# Tuning a minibinder against an Hpt domain

A lone histidine stands out on the helical surface that this design covers, among methionines, leucines and a scattering of charged side chains. The target is an Hpt domain protein from Roseimaritima, and the binder is a 94-residue minibinder. Every structure and outcome here is a computer's prediction, and none comes from an experiment.

Target sequence: MNEHQKNRFSAALRRLAGDTDLLCCMASMVASDAEEVLAKLTRAIEAGDTASVSVTAHQLKGMLSTFETDSPVTELQELIDAARRHDAEATREQFQSLEPQLSELLAEISALQQRV

Starting binder: DEEEEEDEDGRRRRRYREAIKEIIPYFYYRYGYNEDADDEEDAAYLELLDAEIEEVEDDDDVFEIFYKLFPGAGSKAYRRFRRLIYILRRRRRQ

Predicted structure:
Amino acid sequence: MNEHQKNRFSAALRRLAGDTDLLCCMASMVASDAEEVLAKLTRAIEAGDTASVSVTAHQLKGMLSTFETDSPVTELQELIDAARRHDAEATREQFQSLEPQLSELLAEISALQQRV
Amino acid sequence: DEEEEEDEDGRRRRRYREAIKEIIPYFYYRYGYNEDADDEEDAAYLELLDAEIEEVEDDDDVFEIFYKLFPGAGSKAYRRFRRLIYILRRRRRQ
Repeated sequence: MNEHQKNRFSAALRRLAGDTDLLCCMASMVASDAEEVLAKLTRAIEAGDTASVSVTAHQLKGMLSTFETDSPVTELQELIDAARRHDAEATREQFQSLEPQLSELLAEISALQQRV
Repeated sequence: DEEEEEDEDGRRRRRYREAIKEIIPYFYYRYGYNEDADDEEDAAYLELLDAEIEEVEDDDDVFEIFYKLFPGAGSKAYRRFRRLIYILRRRRRQ
């Protein structure tokens, strides 16, 4: 990990007792699974399937919490709440705003697994 | 913790258990979570898992540890957990 990455994920690294190998191993698992879950969430949003949005967003929020406890992870709760009240329009609007930030976070997590 | 004298083995076990507790939420949310749970219910379940982890020793069978925590999880989940535990165990003297 370079100094920028250590600063970006300093809280996550501290929670893992400074074990960079452990954080990078977690990153490879989370990046792979979260990419799949985000794709499922996207399809659920497009279909207006608020039950699937609720389940998938909840799963994504928990999985990303290892790396980030603030924005954009906290905003997934608003998406979950909208989905639980069956408000498909609200879920689309919230996801449209949130998706670029989630994609950026996943790219940052994926970059932690870069090792030959 | 009464601030009793903690030898190197005690410090190692504590760090080992704390690291397991830190990785467990990923497995809970990926493989074991209640899809209807709110944040309070998730936290309560994670506390139950933490209590189980307090009984883990650093030479316990990893298969037994994992399936005690996540009895219905598939082999992919177990292999991922096993890899994380092997990383933790190589740090025994930190």

Two binder helices make most of the starting interface. Helix 1 runs from the target's R15 and L16, past L22, M26 and D33, to G62 and M63. Helix 4 lies against target L22, C25, M26 and M29 and pairs arginines with nearby aspartates. A loop and helix 2 reach the histidine, target H58.

Each candidate applies its swaps, always in the binder, to the current lead and is compared with it. At first, the lead is the starting design.

## Y29Q + L84V

Y29Q + L84V brings a large predicted loss. In helix 4, L84 nestles among target L22, C25, M26 and M29, whereas the shorter valine reaches only L22. In helix 1, Q29 keeps the tyrosine's contact with target G62 and adds a hydrogen bond to H58. Thinner hydrophobic packing at position 84 is a likely cause, though the swaps are not tested separately. The lead stays.

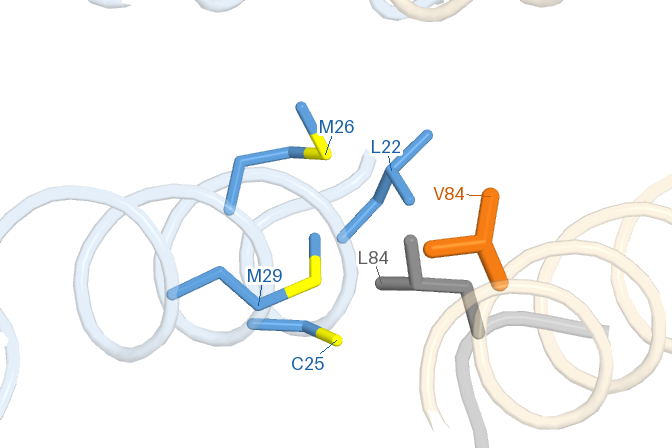
L84V beside target L22, C25, M26 and M29, with the old side chain gray, the new one orange and target residues blue. These views use one predicted model apiece and draw its polar contacts as dashes; only those that persist from model to model count as bonds in the text.

## A19S + G74S

With A19S + G74S, predicted binding is essentially unchanged. Neither A19 in helix 1 nor G74 in a loop has a consistent target contact. S19 only grazes target L22 and S74 finds no partner, so the interface gains little. Neither swap is kept.

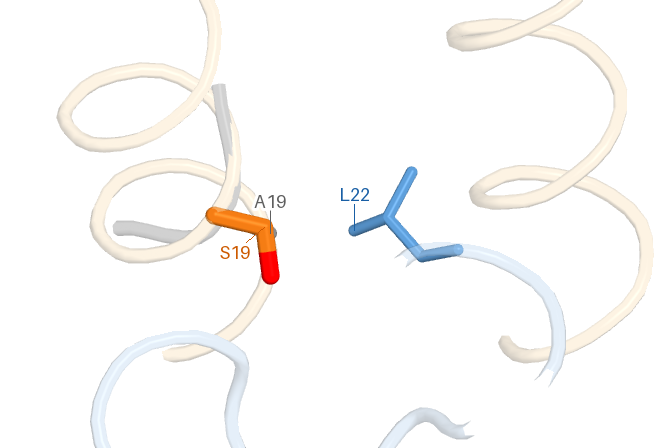
A19S near target L22.

## Y26I + R80S

The Y26I + R80S candidate is predicted to bind more weakly. Y26, in helix 1, lies against target M29, V30 and M63 and hydrogen-bonds to D33; isoleucine touches M26 and V30 but has no hydroxyl to offer. In helix 4, S80 still meets target M29 but gives up the arginine's salt bridge to D33. Stripping these partners from the same aspartate plausibly explains the loss, and the candidate is dropped.

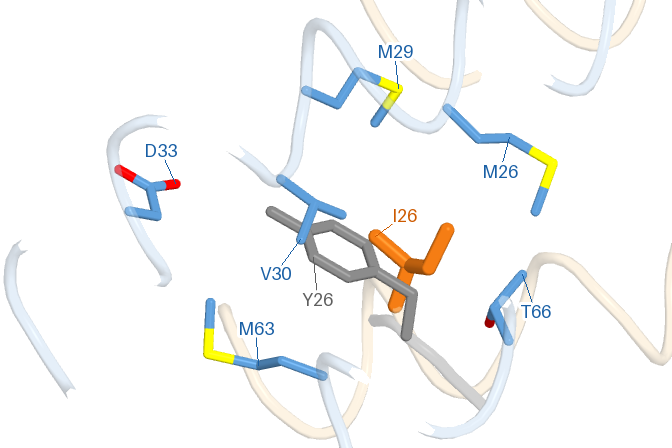
Y26I among target M26, M29, V30, D33, M63 and T66.

## A37E + D42T

A37E + D42T is predicted to diminish binding. Loop position 37 hydrogen-bonds to target R84 through its backbone, which works with either side chain. In helix 2, however, T42 loses the bond that D42 makes to target H58. A carboxylate is a good partner for histidine, so its removal may be the cost. The lead is unchanged.

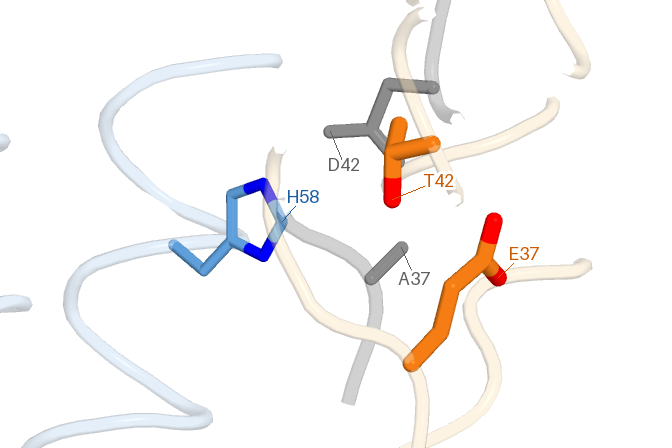
A37E and D42T with target H58.

## Y29F + R90L

The modelled interaction holds steady with Y29F + R90L. F29 keeps the ring against target G62 and also touches H58, suggesting that the tyrosine hydroxyl is dispensable. L90, in helix 4, loses the arginine's salt bridge to target D21 with no evident penalty, perhaps because water competes for ion pairs at an interface's edge. The pair is not adopted.

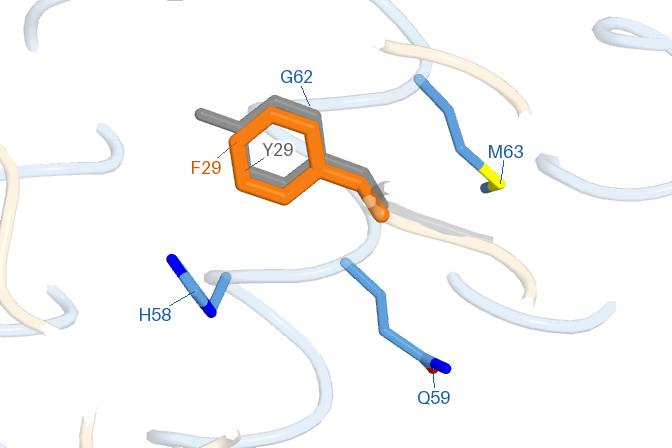
Y29F beside target H58, Q59, G62 and M63.

## Y29Q + R83Y

By the model, the Y29Q + R83Y candidate is less likely to bind. Q29 still touches target G62, and Y83 in helix 4 touches C25 as the arginine does, so the contacts offer no clear explanation. Both candidates with Q29 lose ground while the one with F29 does not, hinting that a flat ring suits the surface left open by the target's glycine. The lead stands.

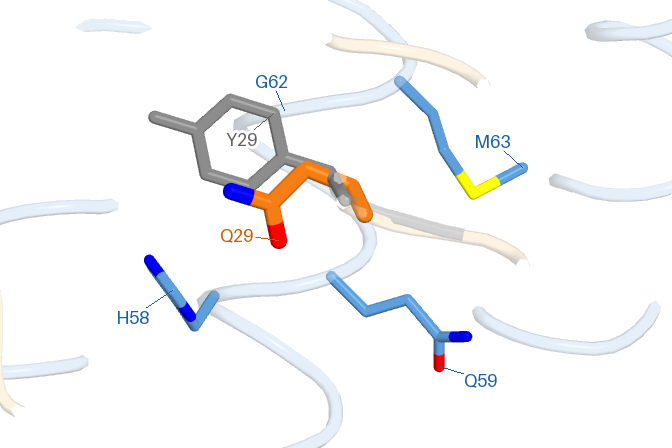
Y29Q beside target H58, Q59, G62 and M63.

## P25L + D39E

P25L + D39E yields a predicted gain. In helix 2, D39 forms a salt bridge with target K61. The longer glutamate instead pairs with target R84 and hydrogen-bonds to Q77, although it comes near the like-charged D81.

Position 25 has no consistent target contact before or after, but replacing proline may let helix 1 form more regularly. Along that helix, A19 gains contact with target L16 and Y29 with M63, while I23 loses target M26. Either swap could be responsible, and both enter the current lead.

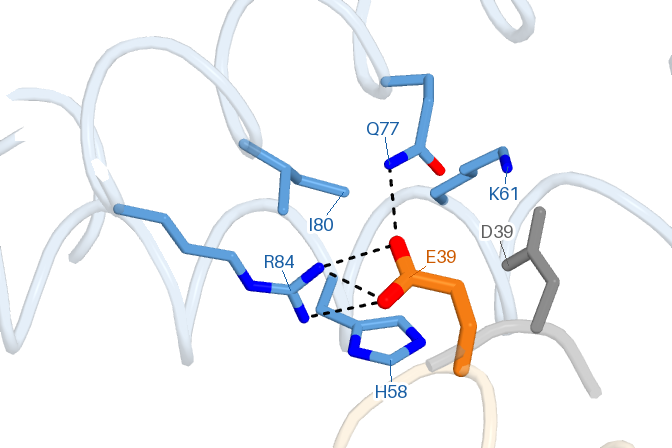
D39E with target H58, K61, Q77, I80 and R84.

## Y16F + L88A

Y16F + L88A makes no appreciable difference to predicted binding. Position 16 in helix 1 stays clear of the target with either ring. L88 in helix 4 by now only brushes target A17, D19 and L22, and alanine still brushes the last two. Trimming so loosely engaged a leucine appears to cost little. The lead remains as it is.

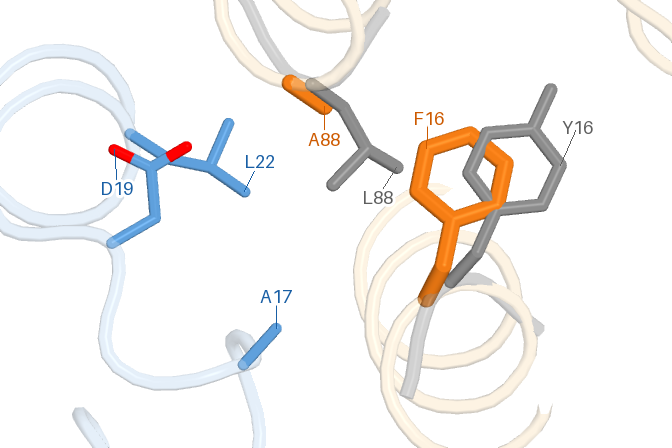
L88A and Y16F, with target A17, D19 and L22.

## E18R + R91K

Predicted binding stays level with E18R + R91K. In helix 1, R18 rests more fully on target R15 than the glutamate does, but brings like charges together. In helix 4, K91 still touches target D19, trading the arginine's salt bridge there for a hydrogen bond to the backbone of target G18. This edge seems to accept either arrangement, and neither swap is retained.

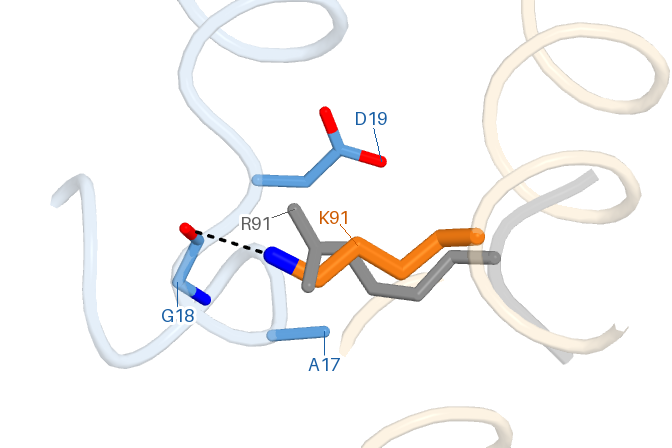
R91K beside target A17, G18 and D19.

## E18R + A19S

The E18R + A19S candidate is about as likely to bind as the lead, by the model. Here R18 merely skims target R14 and R15. S19 exchanges the alanine's packing against target L16 for glancing contacts with R15, L16, A17 and L22. This stretch of helix 1 looks tolerant, and the lead stays.

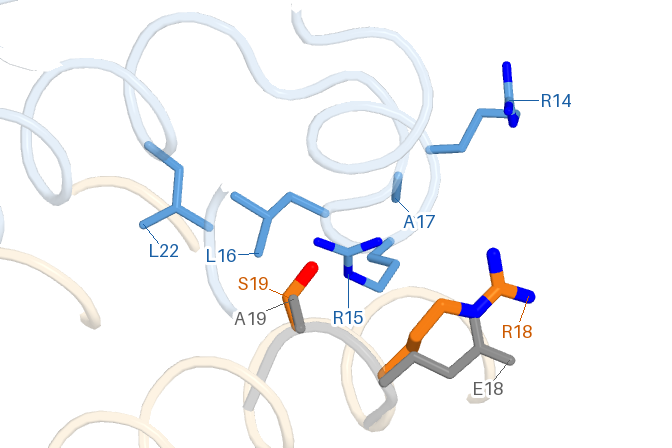
A19S and E18R near target R14, R15, L16, A17 and L22.

## R15S + Y33S

R15S + Y33S gives neither a predicted gain nor a loss. Serine loosens the contact between binder R15, in helix 1, and target A17. In the loop, Y33 lies against target H58 and Q59 and hydrogen-bonds to the histidine, all of which S33 gives up.

Binder Y29 picks up contact with target H58, which may compensate. Binder E39 also loses its links to target Q77 and R84, so those may matter less than they appear to. The swaps are set aside.

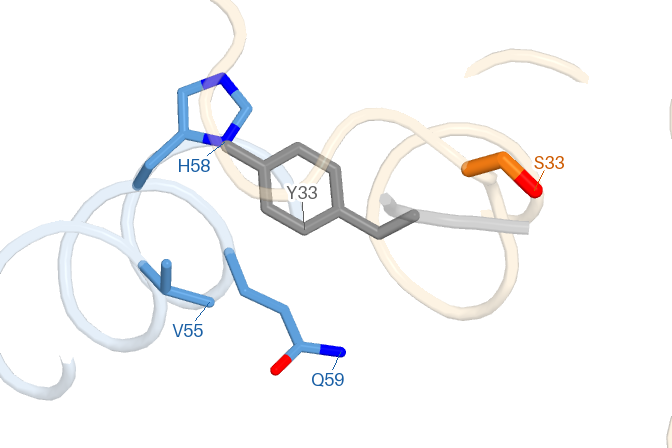
Y33S near target V55, H58 and Q59.

## E39M + L88F

For E39M + L88F, the modelled interaction is about as strong as before. M39 loses the glutamate's bonds to target Q77 and R84, but also its unfavorable approach to D81. The larger F88 settles against target A17, D19 and L22, which leucine only brushes. These effects may cancel, or each may be small. The lead does not change.

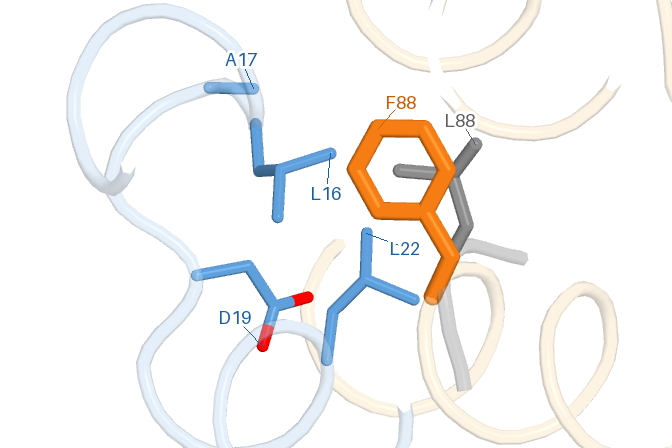
L88F with target L16, A17, D19 and L22.

## R80M + R83I

The modelled interaction gets weaker with R80M + R83I. Methionine preserves the packing of R80 against target M29 but cannot form its salt bridge to D33. I83 keeps only a faint contact with target C25. As with R80S, losing the charge at position 80 accompanies a predicted loss, which points to that salt bridge, though position 83 may contribute. Both arginines stay.

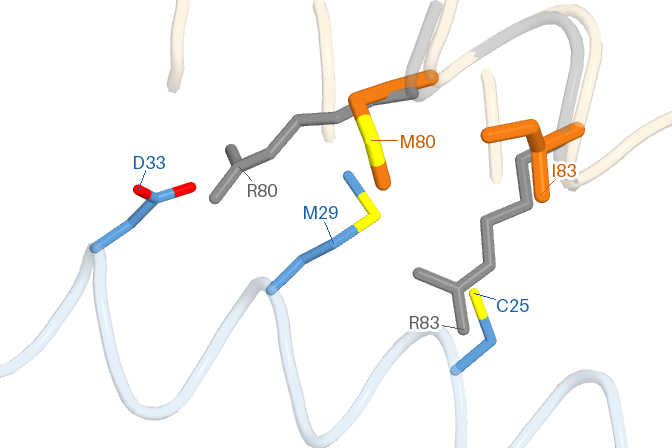
R80M and R83I beside target C25, M29 and D33.

## N34G + V62A

N34G + V62A is predicted to boost binding. Loop position 34 just grazes target V55 as either residue, and position 62 in helix 3 has no consistent target contact, so contacts do not account for the gain. Glycine may ease a turn in the loop, or alanine may favor the helix. Both swaps join the current lead.

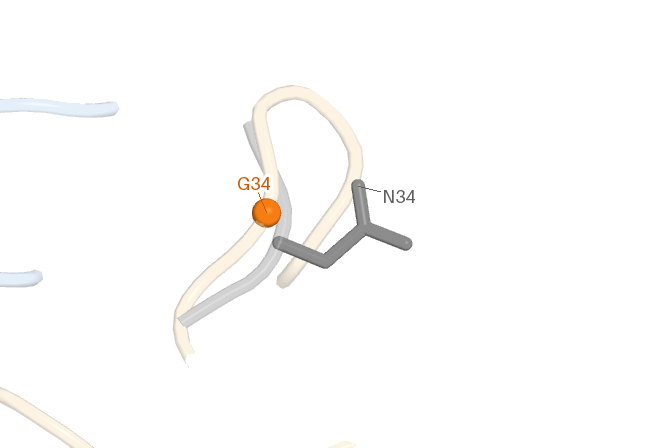
N34G, with no target residue close enough to be drawn.

## E35A + I87V

E35A + I87V leaves predicted binding about where it is. In the loop, A35 sits closer against target V55 than the glutamate does and makes a backbone hydrogen bond to target R84. In helix 4, V87 keeps the isoleucine's contacts with target D21 and L22 but loses C25. A small benefit may offset a small cost, and the pair is not carried forward.

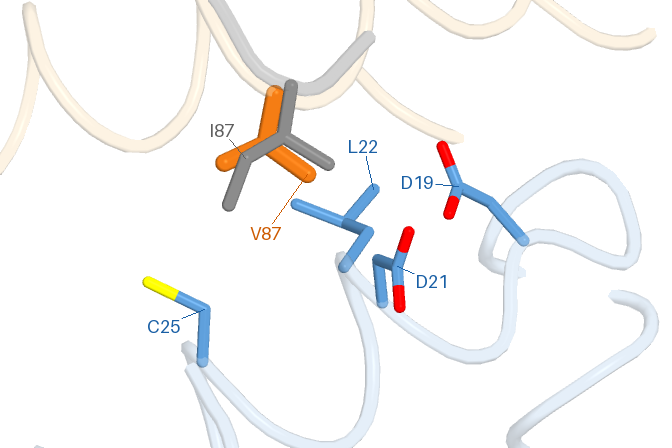
I87V beside target D19, D21, L22 and C25.

## E22F + R80K

The E22F + R80K candidate is predicted to bind much more weakly. E22, in helix 1, lies along target R15 and L16 and forms a salt bridge with the arginine. Phenylalanine keeps L16 and reaches target M26 but abandons R15. K80 preserves the salt bridge to target D33 yet loses M29, so charge alone may not replace arginine. Either change could drive the loss, and the lead stays.

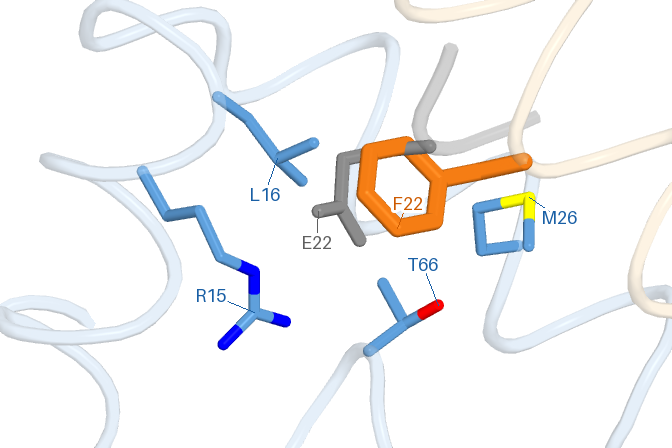
E22F among target R15, L16, M26 and T66.

## Y33P + E35P

Y33P + E35P has little effect on predicted binding. P33 gives up the tyrosine's packing on target V55, H58 and Q59 and its hydrogen bond to the histidine. P35 grazes V55, much as the glutamate does. Together with Y33S, this suggests that the loop's tyrosine contributes less than its contacts imply. The prolines are not kept.

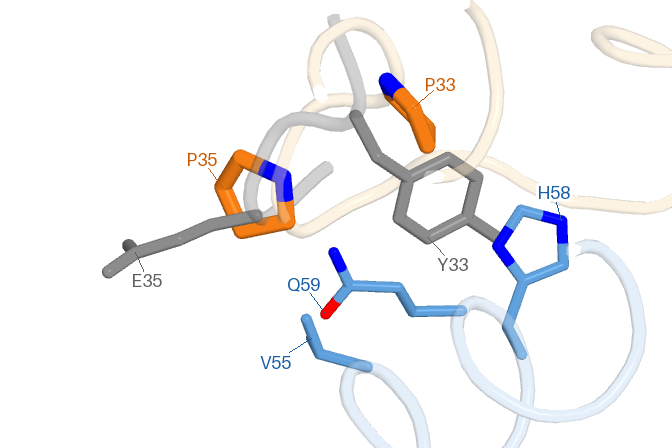
Y33P and E35P near target V55, H58 and Q59.

## The resulting design

The best design carries P25L + N34G + D39E + V62A. It is predicted to bind much more tightly than the starting design, and its interface is modelled with confidence.

Final binder: DEEEEEDEDGRRRRRYREAIKEIILYFYYRYGYGEDADEEEDAAYLELLDAEIEEVEDDDDAFEIFYKLFPGAGSKAYRRFRRLIYILRRRRRQ

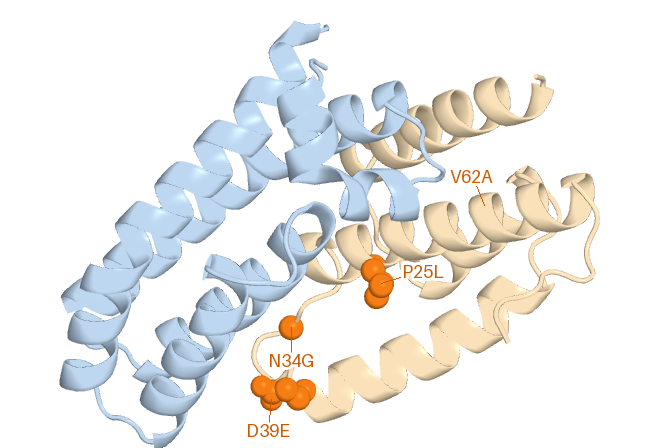
The final complex, with the target pale blue, the binder pale orange and the side chains that differ from the start as orange spheres.

## What this target wants

Because the swaps come in pairs, preferences at single positions are inferences. The predictions favor a full-sized hydrophobic side chain at binder position 84, where leucine spans target L22, C25, M26 and M29. They also favor surrounding target D33 with binder Y26, R30 and R80, combining polar bonds with packing against the nearby methionines, although R30 itself is never varied.

On either side, the predictions favor an acidic binder E22 facing target R15, an aromatic ring at position 29 over target G62, and binder D42 beside target H58. Binder positions 15, 18, 19, 33, 35, 88, 90 and 91 appear more forgiving. Both predicted gains include swaps with little or no target contact, so the binder's own helices and loop deserve attention too.

The changes to avoid are those that accompany predicted losses: shortening L84, replacing R80 or Y26, putting glutamine at position 29, and removing the carboxylate from E22 or D42.